# Designing a minibinder for a peptidyl-prolyl cis-trans isomerase

The target is a peptidyl-prolyl cis-trans isomerase from the Bacteroidota/Chlorobiota group.

Target sequence: MQNAFSTSTAEIETSEGKITVKLNSGIAPFSAGNFIKLAKDGFFKGVNFHRVVPGFVIQAGDRTGTGWGGPGYEIISEYSWAPYIPGTMGMASAGKDTEGSQWFITQWYYPHLQGRYTVFGSVIEGFDTVTRIPQGTYIRTITVR

Starting binder sequence: MMTKEQKKEILKLAFEDGGKEAVKAMSEEERKALRNVMAGLDKVSDEQKKELAELIEDDEIKKLLGLPV

In silico complex, binder last:
Amino acid sequence: MQNAFSTSTAEIETSEGKITVKLNSGIAPFSAGNFIKLAKDGFFKGVNFHRVVPGFVIQAGDRTGTGWGGPGYEIISEYSWAPYIPGTMGMASAGKDTEGSQWFITQWYYPHLQGRYTVFGSVIEGFDTVTRIPQGTYIRTITVR
Amino acid sequence: MMTKEQKKEILKLAFEDGGKEAVKAMSEEERKALRNVMAGLDKVSDEQKKELAELIEDDEIKKLLGLPV
């Protein structure tokens, strides 16, 4: 267990409920900072969870809903020793240094993802919502506190 | 491509408030690993440290990460 200090939290309000995440800027500053910026810019408003794989992940952050969209730029990958446990928030990618705006939340233990996808946060409230969200659920807003 | 100003903005947001305290709590090995991750390299040259330092406004964070002020 690392001593990651709490930085920002984000409240992801969806049509199916609220998910609150704690961001981990100390292990993934580019990914966490990018998420904060996009949230404050209103980038995620109306964006849906375009990919939901029951028992695995819910994935969002693509304004096109196709899985190929992003914010018009890419950030670096920030691989670490942070484990993928239930409620871990990571960046979607198509290989090293291709992260943009898409992120996912794991629904269970997936240790094979460690070191392969940037971890930048974790769910602190609303995990029951994470496990219930059907594909197509949309984000009303993301508020960073 | 992300501009230098965009990179500075997202790093400022990341380190604002709690991010700086997280870096202070790290061991020297953890800070070295973070710097290497932020540079995207297994080994970071003096020139690459200078480039990364240009993206970070907080001098204390730069010092903690072994970057030129």
């Amino acid at each position: 267990m690392q001593n990651a200090f709490s930085t920002s939290t984000a409240e992801i309000e969806t049509s199916e409920g609220k998910i609150t995440v704690k961001l981990n800027s100390g292990i993934a500053p580019f990914s966490a900072g990018n998420f904060i910026k996009l949230a404050k810019d209103g980038f995620f408003k109306g964006v849906n969870f375009h990919r939901v794989v029951p028992g695995f992940v819910i994935q969002a952050g693509d304004r096109t809903g196709t899985g190929w969209g992003g914010p018009g730029y890419e950030i670096i990958s920030e691989y670490s020793w942070a484990p993928y446990i239930p409620g871990t928030m990571g960046m979607a990618s198509a290989g090293k240094d291709t992260e943009g705006s898409q992120w996912f939340i794991t629904q269970w233990y997936y240790p094979h993802l460690q070191g392969r996808y940037t971890v930048f946060g974790s769910v602190i409230e609303g995990f029951d919502t994470v496990t219930r969200i059907p594909q197509g659920t949309y984000i009303r807003t993301i508020t960073v506190r | 491509m992300m501009t230098k100003e965009q990179k500075k903005e997202i790093l400022k947001l990341a380190f604002e408030d709690g991010g700086k305290e997280a870096v202070k709590a790290m061991s020297e090995e953890e800070r070295k690993a973070l710097r290497n991750v932020m540079a995207g390299l297994d080994k970071v040259s003096d020139e690459q440290k200078k480039e990364l330092a240009e993206l970070i406004e907080d001098d204390e964070i730069k010092k903690l990460l072994g970057l030129p002020v």

All structures and binding effects here are computed, not measured, and may be mistaken.

## Round 1

Q: F15, in the binder's first helix, rests against target P29. What does F15→V do?

A: Computed binding drops sharply, and no reliable binding pose emerges. Valine is smaller and less suited to a helix, so it may weaken both the proline contact and the binder's fold.

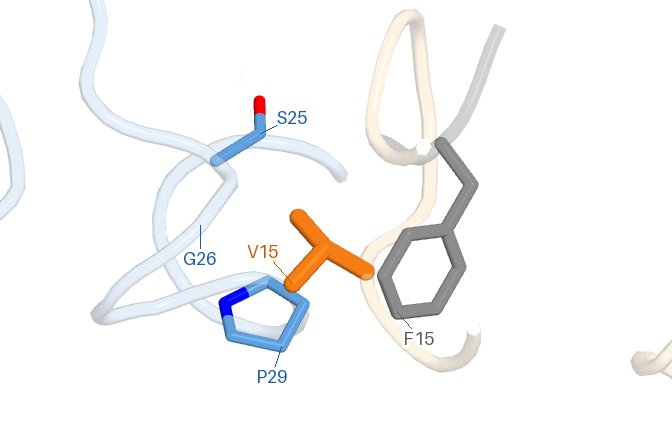
F15→V laid onto the earlier pose near target S25, G26 and P29, with the old side chain gray, the new one orange and target residues blue. Only one of the repeated predictions is pictured each time, with dashes for its possible hydrogen bonds; the text goes by what most predictions agree on, which may be fewer bonds.

## Round 2

Q: Binder L13, also in helix 1, lies against target I36 and K37. How does L13→K fare?

A: The predicted effect is strongly negative, and the binder cannot be placed with confidence. Lysine probably suits this spot poorly, bringing a charge to greasy I36 and a like charge to K37.

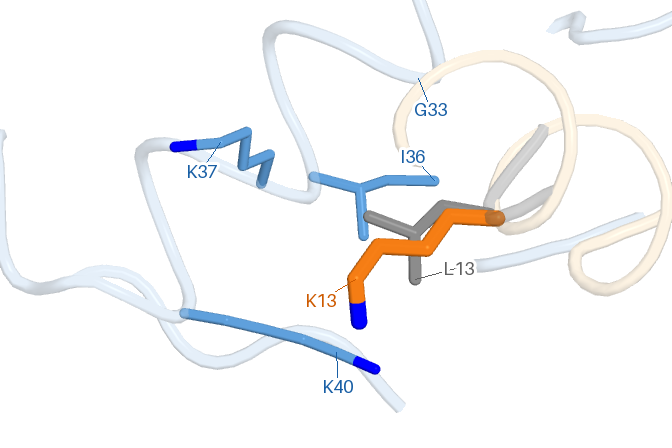
L13→K laid onto the earlier pose near target G33, I36, K37 and K40.

## Round 3

Q: Binder G19, in helix 2, only grazes target S25. What follows from G19→Y?

A: The variant is expected to be a much weaker binder, with no dependable pose. There may be little room for a side chain, or the backbone may need glycine's freedom.

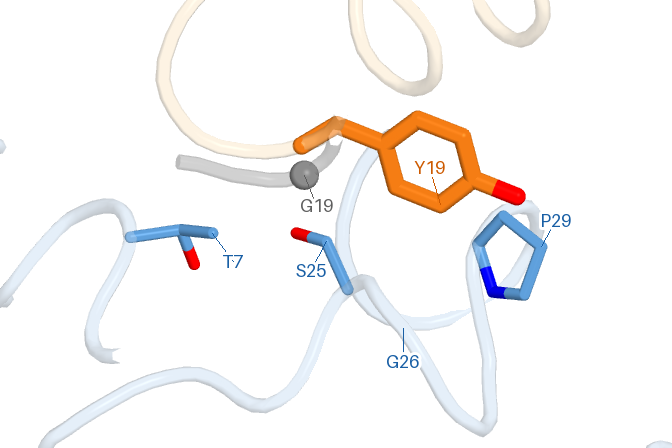
G19→Y laid onto the earlier pose near target T7, S25, G26 and P29.

## Round 4

Q: In the binder's opening loop, M1 brushes target G72 and Y73, while M2 sits against Y73. What about M1→W with M2→W?

A: The pair is expected to reduce affinity greatly, and leaves the pose uncertain. Rigid rings may fit less easily than flexible methionines, though either substitution could be responsible.

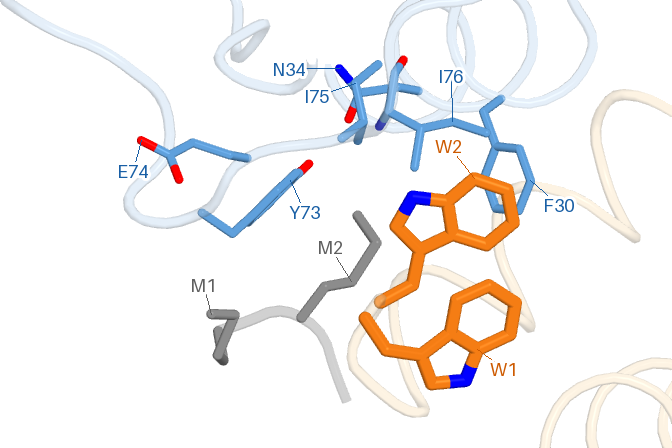
M1→W and M2→W laid onto the earlier pose near target F30, N34 and Y73 to I76.

## Round 5

Q: Binder A25, in helix 2, has no lasting target contact, and binder loop residue G40 just reaches target I76 and K96. What happens with A25→E and G40→Q?

A: Computed binding falls steeply, and no convincing complex forms. Such faint contacts do not explain the result. One or both substitutions may disturb the binder's own shape.

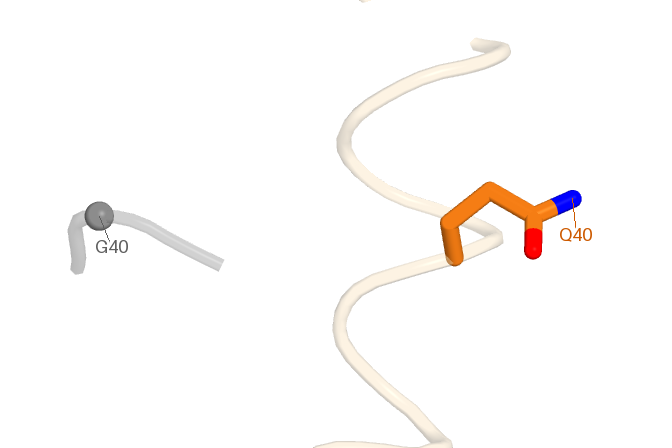
G40→Q laid onto the earlier pose, with no target residue close enough to draw.

## Round 6

Q: Binder V37, in helix 3, leans on target E78. What does V37→R bring?

A: It is expected to enhance affinity, and this becomes the best design so far. R37 hydrogen-bonds to the backbone of target I27 and lies against I27, E78, Y79 and S80. Arginine's reach and hydrogen-bond donors likely suit these loops, and its charge may complement E78.

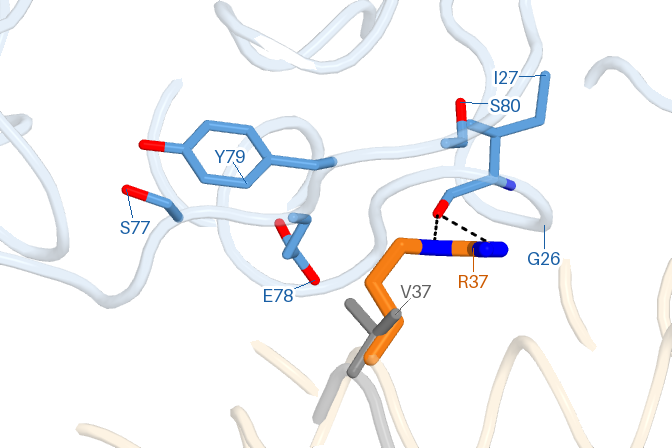
V37→R near target G26, I27 and S77 to S80.

## Round 7

Q: With R37 carried forward, binder G19 still makes only glancing contact with target S25. How does G19→P compare?

A: The predicted effect is heavily negative. Binder P19 meets target T7 and S25, and binder A22, L34 and R37 gain contacts. However, binder D17 stops packing against target S8, and binder M38 leaves target F30. Since tyrosine also fares badly, glycine's small size or flexibility probably matters.

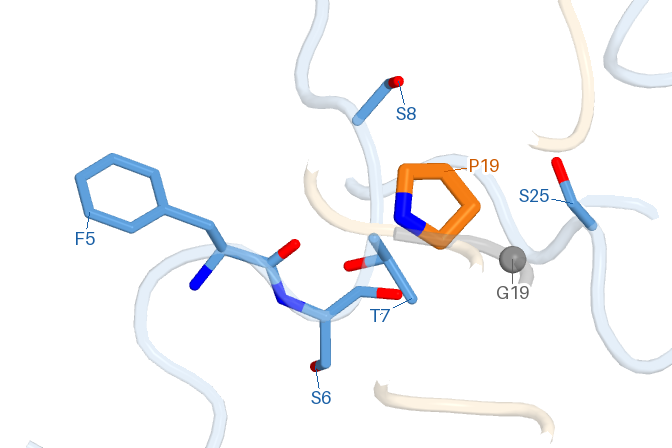
G19→P near target F5 to S8 and S25.

## Round 8

Q: Binder E30, in helix 3, makes no regular contact with the target. What comes of E30→D?

A: Computed binding is about the same, and the substitution is not kept. D30 also stays clear of the target. Binder L34 gains target G26 while binder D17 loses its packing on target S8. Shortening an acid outside the interface seems to matter little.

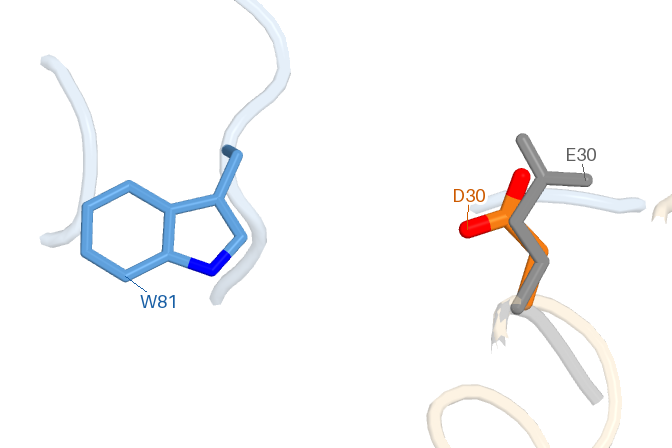
E30→D near target W81.

## Round 9

Q: Binder loop residue D17 touches and hydrogen-bonds to target S8. Binder E57, in another loop, has no stable target contact. What do D17→N and E57→D do together?

A: Computed binding goes up, and both substitutions join R37 in the best design so far. N17 rests on target S8 and I36, and its backbone hydrogen-bonds to target S25, while D57 remains off the interface. A neutral amide may settle beside I36 more easily than an acid, but the two effects cannot be separated.

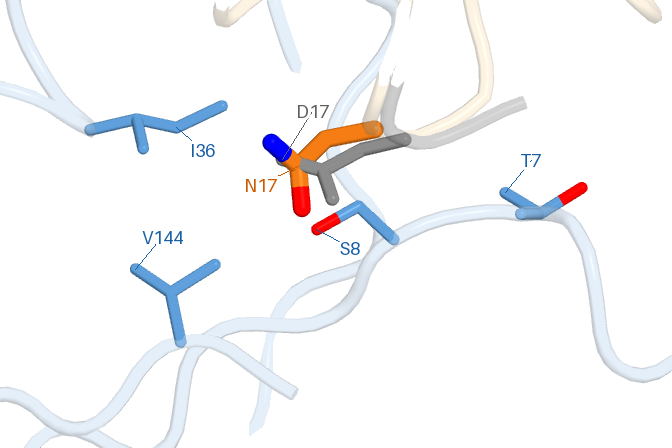
D17→N near target T7, S8, I36 and V144.

## Round 10

Q: Binder F15 now only skims target P29, and binder L34, in helix 3, covers target G26 and P29. What is the effect of F15→L with L34→Q?

A: This is expected to be a weaker binder. L15 has no consistent target contact. Q34 hydrogen-bonds to the backbone of target G26 and touches I27, but gives up P29. Binder R37 also loses target Y79, and binder M38 loses target F30. Reduced nonpolar cover over P29 may be the cost, though neither substitution is tested alone.

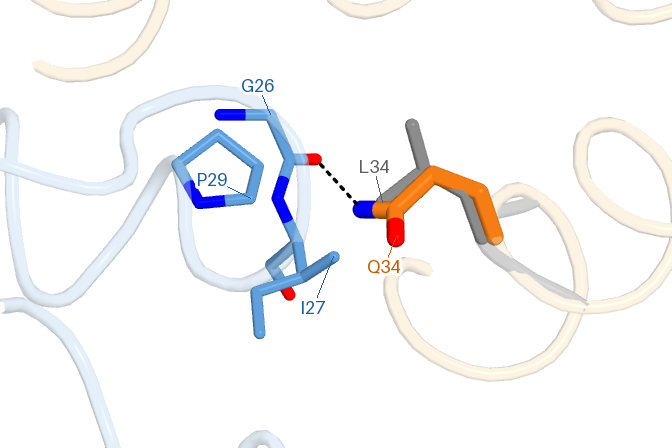
L34→Q near target G26, I27 and P29.

## Round 11

Q: Binder N17 contacts target S8, I36 and S25. Binder R37 bonds to the backbone of target I27 and lies along E78 to S80. Where do N17→D and R37→L lead?

A: They are expected to reduce affinity substantially. D17 hydrogen-bonds to target S8 and S25 and keeps I36, and the backbone of binder A14 also bonds to S25. L37, however, retains only target E78. The added bonds apparently cannot make up for losing arginine, although the restored acid may contribute to the drop.

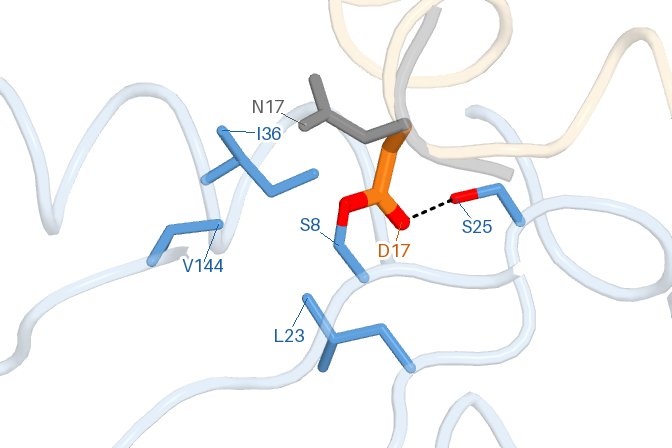
N17→D near target S8, L23, S25, I36 and V144.

## Round 12

Q: Binder L34 sits over target G26 and P29. What changes with L34→Y?

A: The predicted effect is roughly neutral, so leucine stays. Y34 keeps both contacts and hydrogen-bonds to the backbone of target S25. Binder M2 gains target I75, and the bond to S25 passes from binder N17 to A14. Binder I10 loses target K37, and binder M38 loses target F30. Gains and losses seem to cancel, with the ring still covering P29.

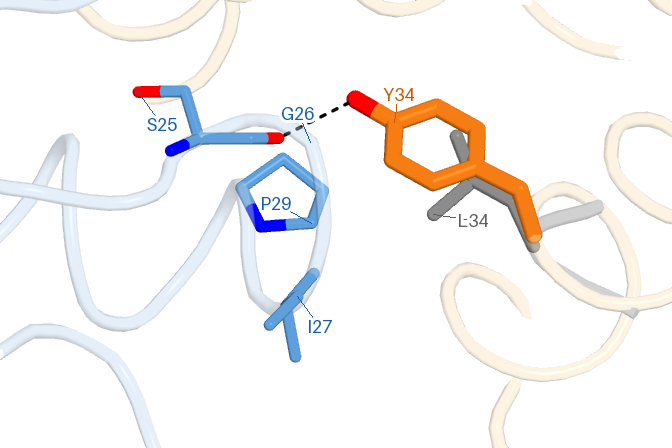
L34→Y near target S25, G26, I27 and P29.

## Round 13

Q: Binder M2 touches target Y73, and binder L13 meets target I36 and K37. How do M2→K and L13→A turn out?

A: Computed binding goes down a long way. The binder shifts, leaving K2 faintly touching target K96 and D97, and A13 against target Y73. Binder I10, N17 and R37 also lose contacts. Together with round 2, this suggests that L13 is a hydrophobic anchor, though the change at M2 could share the blame.

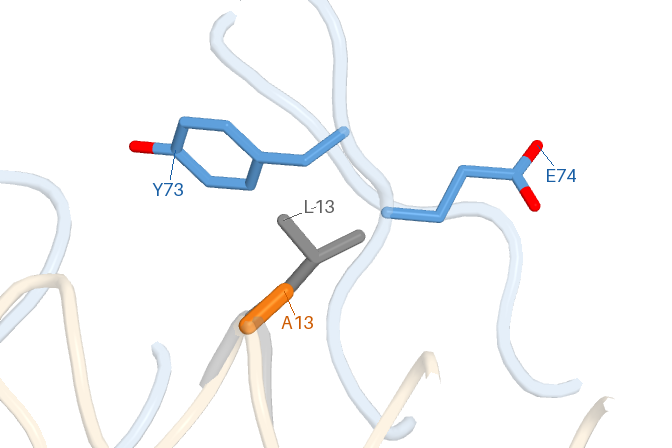
L13→A near target Y73 and E74, with the old binder laid onto the new pose.

## Round 14

Q: Binder N17 sits by target S8, I36 and S25, while binder R37 spans target I27 and E78 to S80. What results from N17→D with R37→A?

A: The predicted effect is very unfavorable, and no trustworthy pose is found. Alanine has neither arginine's reach nor its hydrogen-bonding side chain. Because D17 accompanies R37 in the design kept in round 6, losing arginine is the likelier main cause.

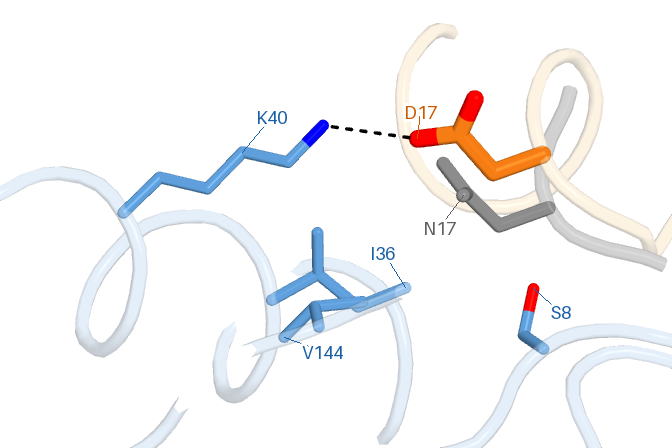
N17→D near target S8, I36, K40 and V144.

## Round 15

Q: Binder E21, in helix 2, touches target S6. What does reversing its charge with E21→K do?

A: Expected affinity is essentially unchanged, and E21 is retained. K21 makes no persistent target contact, so the contact with S6 probably contributes little.

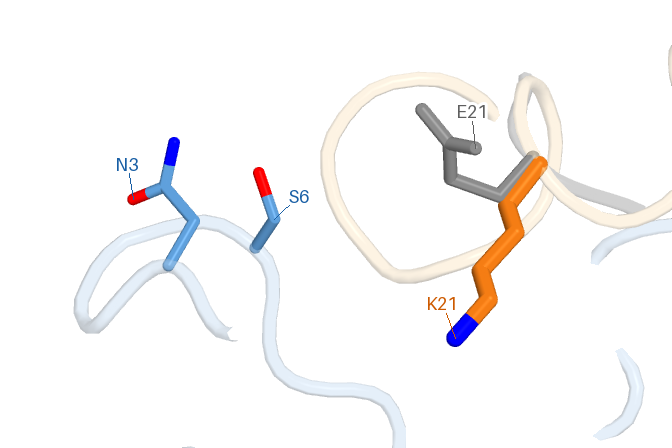
E21→K near target N3 and S6.

## Round 16

Q: Binder I10, in helix 1, nestles among target F30, G33, N34 and K37. How does I10→Y perform?

A: It is expected to reduce affinity. Y10 keeps target G33, N34 and K37 and reaches Y73 with a hydrogen bond, while binder E9 forms a salt bridge with target K37. Yet both position 10 and binder M38 lose target F30. The new polar contacts likely fail to repay that lost hydrophobic packing.

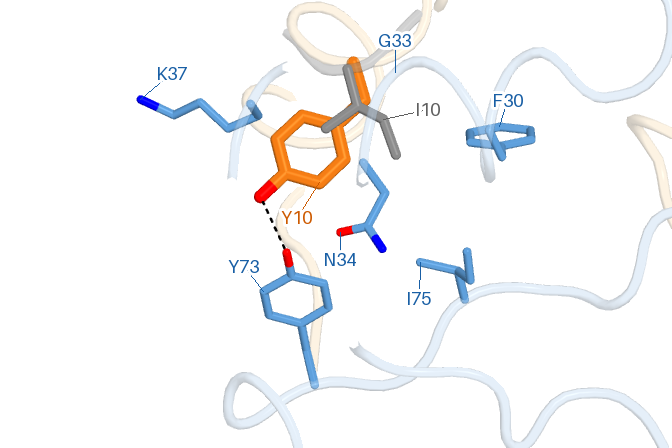
I10→Y near target F30, G33, N34, K37, Y73 and I75.

## The resulting design

The best design overall comes from round 9 and carries D17→N, V37→R and E57→D. It is expected to be a much stronger binder than the starting design, and its interface is modelled with confidence.

Final binder sequence: MMTKEQKKEILKLAFENGGKEAVKAMSEEERKALRNRMAGLDKVSDEQKKELAELIDDDEIKKLLGLPV

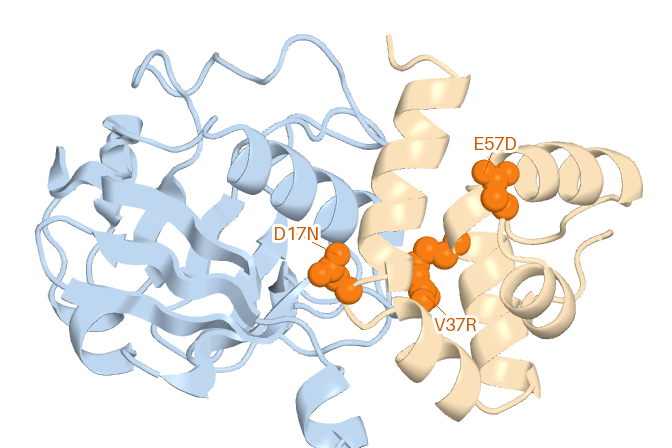
The final complex, with the target pale blue, the binder pale orange and the side chains that differ from the start as orange spheres.

## What this target wants from a binder

The predictions favor nonpolar cover along the target helix from P29 to K37. Binder L11, A14, L34 and M38 surround target P29, while binder I10, L11, M38 and K7 meet target F30. Position 10 does better with isoleucine than tyrosine, and position 13 favors leucine against target I36 and K37. Position 34 accepts leucine or tyrosine, both of which cover the proline.

Beside this patch, the predictions favor arginine at binder position 37, bonding to the backbone of target I27 and lying along E78 to S80. Neutral asparagine at binder position 17 appears to suit target S8 and I36, although its predicted benefit is seen only together with E57→D.

Binder F15 and G19 are best kept despite their light contacts, and M2 is a prudent choice beside target Y73. Binder positions 21 and 30 tolerate the substitutions tried. The predictions argue against charge at binder position 13, shorter nonpolar replacements for R37, and giving up packing on target P29 or F30 for an extra hydrogen bond.